The starting design is a 92-residue helical minibinder set against the ribonuclease VapC from a Candidatus Saccharibacteria bacterium.

Target sequence: MMLLDTNAYTAIMLNKPQVVELIKSAHEIMLPIPVIAELKQGFILGSQLQRNEQYFADFLSQQHVIIANPVLETARISADISSYCRKRGRVLSHNDLWIAALAIEHDTRLVTYDRDFMALSDRLGDKLVLLDD

Starting binder: SLLELLEKVLKLMIKALKKMKDNPHLGEYLAVQFERKLGKVKALNASDASDEEKAKQAEELRESIRKQIKFASHYLPEEDAEEVEEEFAKTE

Modelled complex:
């Protein structure tokens, strides 16, 4: 199972080889609600709202694509991660904390282009998949 | 049967996705997803399940395949997408 951040979703839609090769082997793909919120904001601000919304809705409708909803346990994990990062002089954005918390909660690989997640490299280990294409 | 029609649709879709020249990585990814459905269709057809259970599961597979076709059709050439949708319509 793989959990995607916003840029990983966009990279899939742009046919980027690294992320597409990873999800090809995945039985399930997870999209966090914070990521969906960022994507929808980006669609509104862009020039292709209707096309992007249609592609996204159809992507979400597929059986192997699962939405990750925050719950009370997610909030606890998010707080733990925030404390972990602060003790190491590192800060993650609010959305990145929720994304990482959902990845930990579901025991998923976190697939991202955002090097800010290196703040959690020891905590996530090989579950953190950083891409650069 | 529904399962035989679904198998034909899936094979047509996989062939179209594998020959795709635009977005070839997405083509291969999507083909893998349809190959997994083809495996499920074949396993259901070969199973010892009752005719009623097979019919129920075949309809669930049909609905899942419909959604996958809808997404994949965004990336297919228009002629290939129309051919797949025409064949899929025979399952209704």
């Amino acid at each position: 199972m793989m959990l995607l951040d916003t840029n990983a979703y966009t990279a899939i839609m742009l046919n980027k080889p690294q992320v597409v090769e990873l999800i090809k082997s995945a039985h399930e793909i997870m999209l966090p609600i914070p990521v969906i919120a960022e994507l929808k904001q980006g669609f509104i601000l862009g020039s292709q709202l209707q096309r992007n919304e249609q592609y996204f809705a159809d992507f979400l409708s597929q059986q192997h694509v699962i939405i990750a909803n925050p719950v009370l346990e997610t909030a606890r994990i998010s707080a733990d991660i925030s404390s972990y990062c602060r003790k190491r002089g590192r800060v993650l954005s609010h959305n990145d904390l929720w994304i990482a918390a959902l990845a930990i909660e579901h025991d998923t690989r976190l697939v991202t282009y955002d090097r800010d997640f290196m703040a959690l490299s020891d905590r996530l280990g090989d579950k953190l998949v950083l891409l650069d294409d | 049967s529904l399962l035989e029609l679904l198998e034909k649709v899936l094979k047509l879709m996989i062939k179209a996705l594998k020959k795709m020249k635009d977005n070839p990585h997405l083509g291969e990814y999507l083909a893998v997803q349809f190959e997994r459905k083809l495996g499920k269709v074949k396993a259901l057809n070969a199973s010892d399940a009752s005719d009623e259970e097979k019919a129920k599961q075949a309809e669930e597979l049909r609905e899942s395949i419909r959604k996958q076709i809808k997404f994949a059709s965004h990336y297919l050439p228009e002629e290939d997408a129309e051919e797949v949708e025409e064949e899929f319509a025979k399952t209704e």

The binder rests on the target mainly through its second and third helices. Helix 2 and the loop before it run from target N15 past V20 and K24 to Q63 and H64. Helix 3 lies along the target helix bearing Y55 and D58, with binder F71 nestled among target M13, D58, F59 and Q62.

All structures and outcomes here are computed predictions, untested by experiment. Each candidate mutates the baseline, the best binder so far, which at first is the starting design.

## Candidate 1

The mutations are E28W, R36Y and F71L. E28 grazes target K24, R36 hydrogen-bonds to the backbone of target K24 and A26, and F71 fills the site around target M13 and F59. With these changes, the binder is predicted to bind much less strongly.

No reliable pose emerges, and the baseline stays. Tyrosine cannot reproduce arginine's spread of hydrogen-bond donors, and leucine is smaller than phenylalanine, so either could contribute.

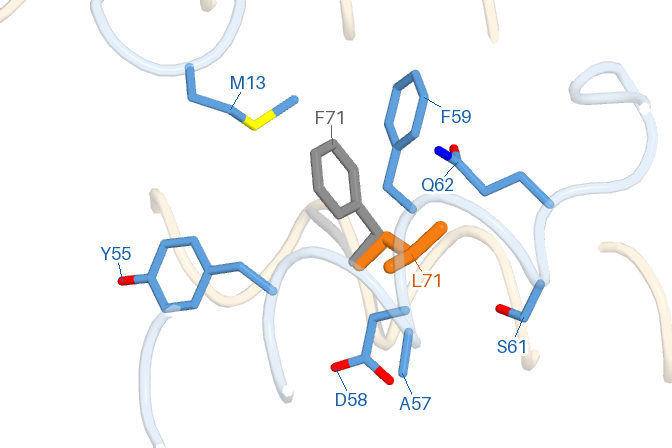
F71L overlaid on the baseline pose near target M13, D58, F59 and Q62, with the old side chain gray, the new one orange and target residues blue. Each close-up shows one of several predicted models, with close polar atoms joined by dashes; some don't hold up in repeat predictions, and the text doesn't count them.

## Candidate 2

N23M changes a loop residue lying against target N15, while D80A changes a helix 4 residue with no lasting target contact. The pair makes predicted binding stronger.

M23 still rests on N15, and A80 stays clear of the target. Methionine may offer a better packing surface, but the contacts do not explain the gain. Both mutations enter the baseline.

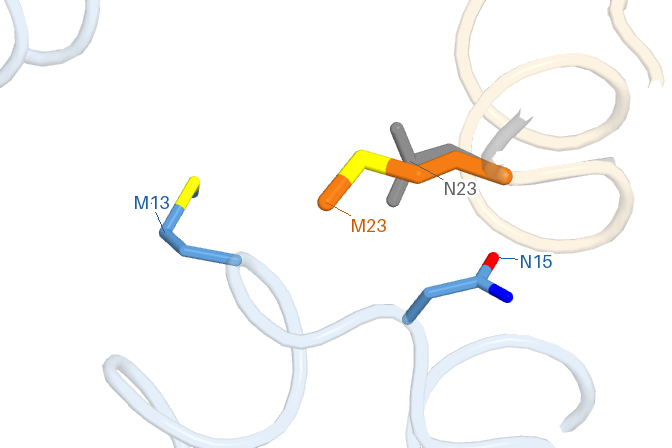
N23M beside target M13 and N15.

## Candidate 3

This candidate combines the reversion M23N with Q33I and H74N. M23 touches target N15 and Q33 touches target H64, while H74 leans on target Y55 and hydrogen-bonds to D58. It is the far weaker binder in prediction.

Its placement is uncertain, and it is dropped. Losing the histidine ring beside Y55 may add to any cost of undoing N23M.

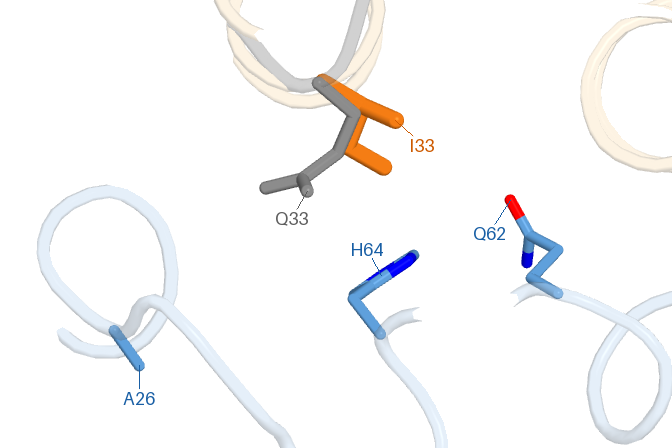
Q33I overlaid on the baseline pose near target A26, Q62 and H64.

## Candidate 4

Next come Y29F, K37I and F71Y. Y29 lies against target I23, K24 and I29 and hydrogen-bonds to H64, K37 hydrogen-bonds to target Q63, and F71 sits against target M13 and F59. The binder ends up with much worse modelled binding.

No dependable pose is found, and nothing is kept. Y29F and K37I both remove hydrogen-bonding groups, while F71Y brings a hydroxyl into partly nonpolar surroundings. Any of these could hurt.

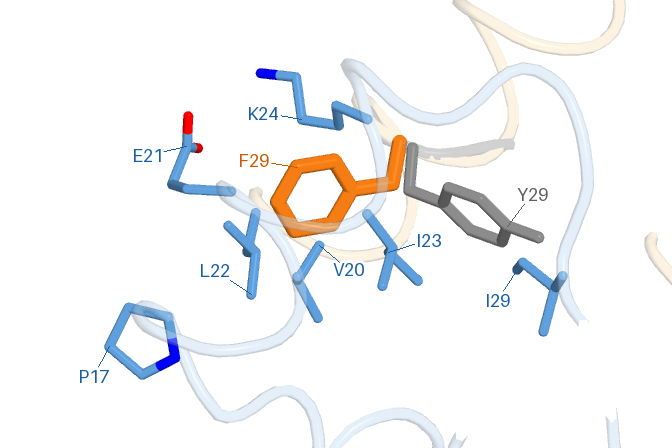
Y29F overlaid on the baseline pose near target V20, I23, K24 and I29.

## Candidate 5

D22T, Q33L and R36V replace a glancing contact with target N15, a contact with target H64, and the arginine that bonds to the target backbone. The target is expected to be bound far worse than by the baseline.

The complex cannot be placed with confidence, so the baseline stands. R36V is a plausible cause, since valine is short and its side chain cannot donate hydrogen bonds.

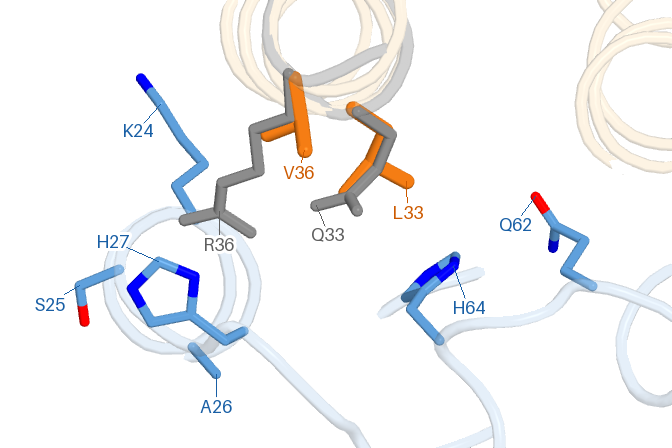
R36V and Q33L overlaid on the baseline pose near target K24, A26, H27 and H64.

## Candidate 6

Here the mutations are M23L, P24I and Y75M. M23 rests on target N15, P24 only brushes it, and Y75 lies against target Y55. So mutated, the binder is predicted to bind much less strongly.

It has no clear pose and is set aside. Proline may help shape the start of helix 2, and methionine lacks a ring to set against Y55.

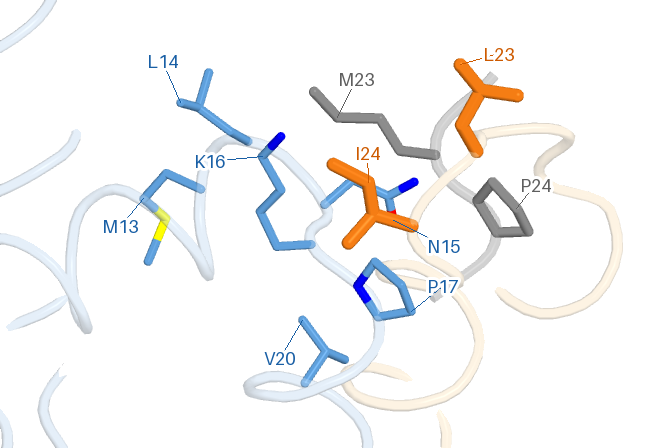
P24I and M23L overlaid on the baseline pose near target L14, N15 and P17.

## Candidate 7

L26M and K37M change two hydrogen-bonding positions: L26 bonds through its backbone to target N15, and K37 bonds to target Q63. Together they make computed binding much weaker.

M26 keeps its backbone bond and reaches target I12, and binder Q68 gains a hydrogen bond to target Q62. However, M37 hardly reaches Q63, binder H25 loses its hold on N15, and binder Y29 leaves target I29. These losses along helix 2 probably outweigh the gains, and the baseline remains.

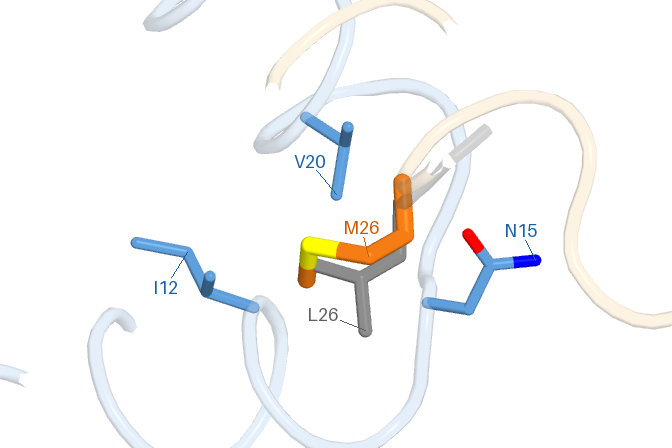
L26M among target I12, N15 and V20.

## Candidate 8

This candidate carries P24S, L26Q and K37Q. P24 skims target N15, L26 makes a backbone bond to it, and K37 bonds to target Q63. Against the baseline, it is predicted to be the far weaker binder.

The binder adopts a different pose, with Q26 against target L14 and neither S24 nor Q37 in stable contact. Changes at both ends of the helix 2 contact strip may have unseated it. None is carried forward.

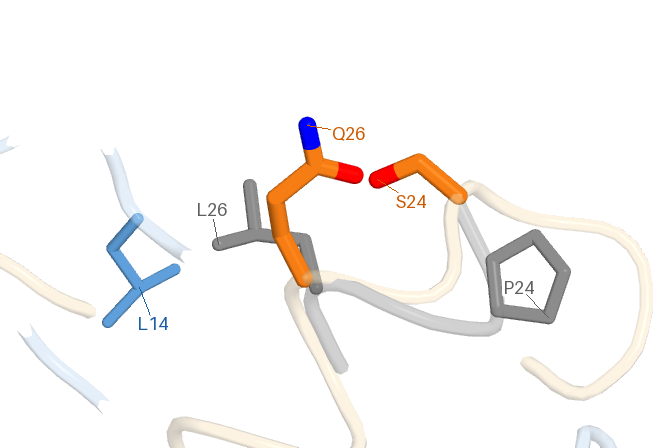
L26Q and P24S near target L14, with the baseline binder laid onto the candidate's pose.

## Candidate 9

The mutations are D22K, Q33I, S64A and H74N. D22 grazes target N15, Q33 touches target H64, S64 hydrogen-bonds to target Q63, and H74 engages target Y55 and D58. The binder comes out with far worse predicted binding.

K22 has no lasting contact, and A64 touches Q63 without the bond. I33 and N74 keep their predecessors' partners, including the bond to D58. These modest shifts do not explain so large a fall, and the candidate is dropped.

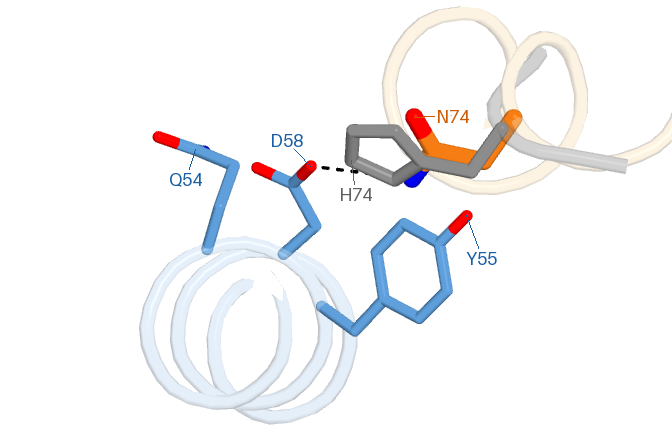
H74N beside target Q54, Y55 and D58.

## Candidate 10

P24N and V32A alter light contacts with target N15 and K24, respectively. K37R and H74R put arginine in place of the residues bonding to target Q63 and D58. Following these mutations, the target is predicted to be bound much worse.

No trustworthy pose results, and the baseline holds. Arginine can donate hydrogen bonds, but its size may not suit these sites, and losing the proline could also matter.

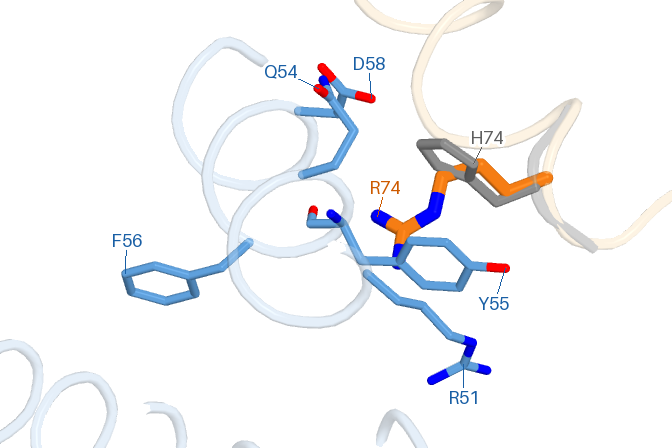
H74R overlaid on the baseline pose near target Q54, Y55 and D58.

## Candidate 11

P24L, Q33D and K67Y replace residues that brush target N15, touch target H64 and rest on target S61, respectively. With this set, the binder is expected to bind far less strongly.

Its position is unresolved, and it is discarded. Aspartate is short, charged and a poor helix former, so it may suit position 33 badly, though the other mutations could be responsible.

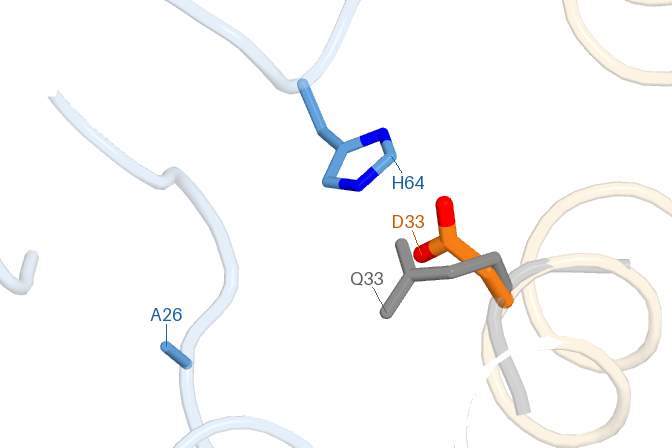
Q33D overlaid on the baseline pose near target A26 and H64.

## Candidate 12

H25Q, Q33D and F71T touch both interface helices. H25 makes a backbone bond to target N15 and covers P17 and V20, Q33 meets target H64, and F71 occupies the site by target M13 and F59. The trio makes modelled binding much weaker.

No firm pose is found, and the baseline is unchanged. Threonine would probably leave much of the phenylalanine's space empty.

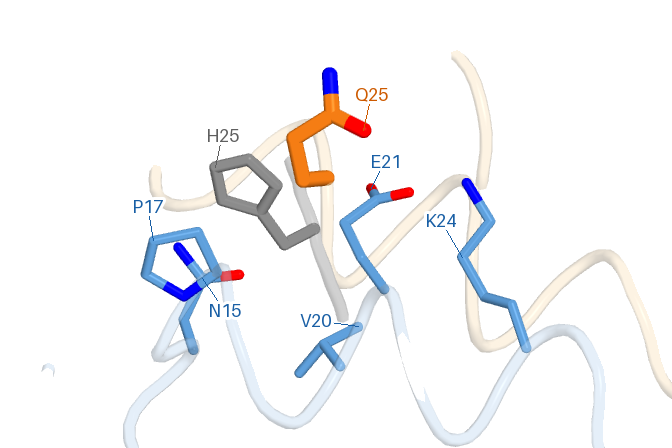
H25Q overlaid on the baseline pose near target N15, P17 and V20.

## Candidate 13

This candidate has H25E, K37L and K67R. H25 contacts target N15, P17 and V20, K37 bonds to target Q63, and K67 lies on target S61. It is computed to be a far weaker binder than the baseline.

It lacks a reliable pose and is not kept. Leucine's side chain cannot hydrogen-bond to Q63, which makes K37L one suspect.

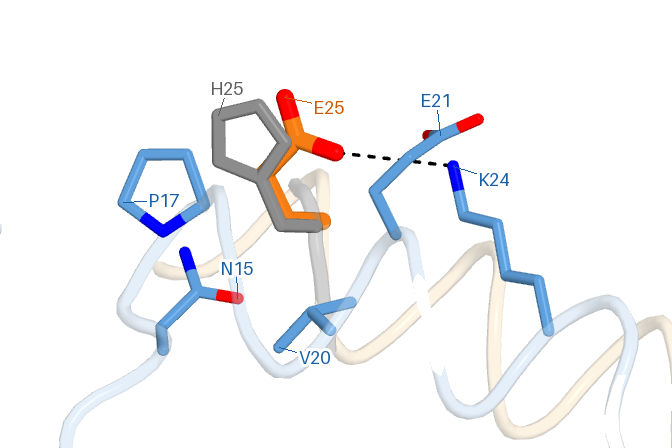
H25E near target N15, P17 and V20.

## Candidate 14

R36M replaces the arginine bonded to the target backbone. K70A, F71H and H74F replace the residues around target D58, where K70 forms a salt bridge, F71 packs and H74 hydrogen-bonds. The binder ends up binding far worse in prediction.

Its pose is uncertain, and the baseline stays. Removing both polar partners of D58 while making position 71 more polar probably mismatches this patch.

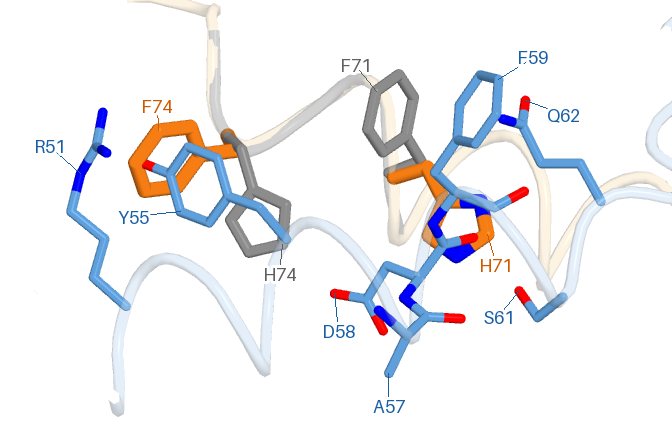
F71H and H74F overlaid on the baseline pose near target Y55, D58, F59 and Q62.

## Candidate 15

The mutations are H25E, K67N and Y75F. H25 sits by target N15, P17 and V20, K67 touches target S61, and Y75 meets target Y55. Afterward, the target is predicted to be bound better than by the baseline.

E25 hydrogen-bonds to N15 while still covering P17 and V20, N67 gains a bond to the S61 backbone, and F75 stays against Y55. The new bonds may help, although binder K70 loses its salt bridge to target D58. H25E also appears in candidate 13, so its companions evidently matter. All three mutations join the baseline.

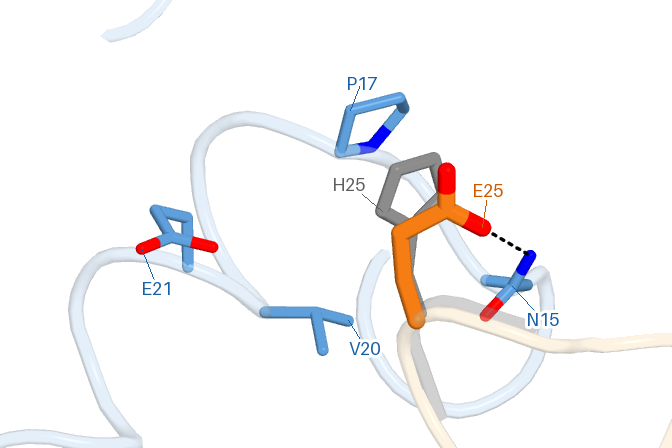
H25E beside target N15, P17, V20 and E21.

## Candidate 16

Q33V and S64A change the residues touching target H64 and bonding to target Q63. L10A and E79K change positions with no lasting target contact. With these four, the binder is predicted to bind more strongly.

V33 rests on H64 and A64 on Q63, while binder Q68 gains packing and a hydrogen bond with target Q62. Binder Y29 leaves target I29, binder R36 leaves target H27, and binder N67 loses its bond to target S61. Smaller side chains may let the helices settle differently, but S64A and the Q68 bond have each appeared in a candidate predicted to be weaker, so neither guarantees a gain. All four are kept.

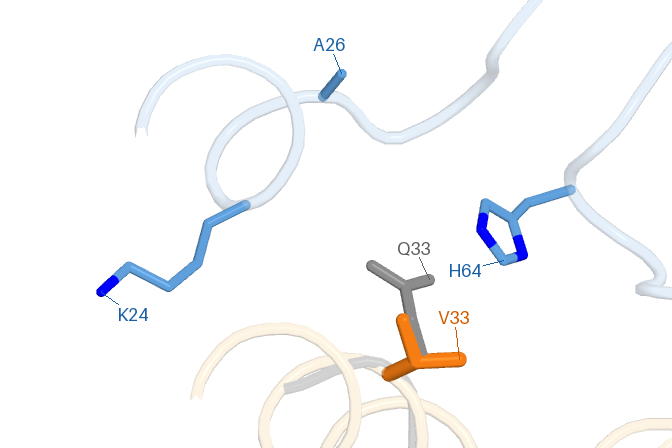
Q33V near target K24, A26 and H64.

## What the target wants

Candidate 16 is the best design overall, with a confidently modelled interface and far stronger predicted binding than the start. It carries L10A, N23M, H25E, Q33V, S64A, K67N, Y75F, E79K and D80A.

Final binder: SLLELLEKVAKLMIKALKKMKDMPELGEYLAVVFERKLGKVKALNASDASDEEKAKQAEELREAIRNQIKFASHFLPEKAAEEVEEEFAKTE

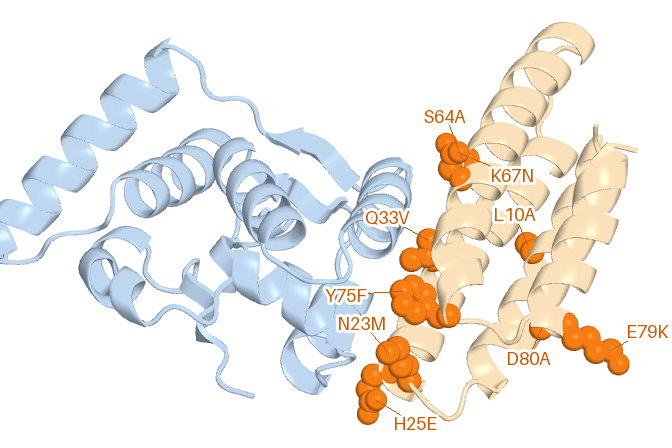
The whole final complex, with the target pale blue, the binder pale orange and side chains that differ from the start as orange spheres.

Because mutations always come in groups, the preferences at single positions are inferences. On binder helix 2, the predictions favor Y29 for packing and a hydrogen bond to target H64, R36 as a long donor to the target backbone at K24 and A26, and K37 for reaching target Q63. Around target N15, they favor M23 for packing, E25 and the L26 backbone for hydrogen bonds, and P24 left in place.

On helix 3, they favor a nonpolar ring, F71, against target M13 and F59, H74 bridging target Y55 and D58, and an aromatic residue at 75 against Y55. There is room for change at 33, 64 and 67, where the compact valine, alanine and asparagine fit, and the K70 salt bridge appears dispensable.

The predictions argue against replacing binder P24, R36, K37, F71 or H74, since every candidate that alters one fares far worse. Above all, they disfavor trading the hydrogen-bonding side chains at 36, 37 and 74 for hydrophobic ones, or making position 71 smaller or more polar.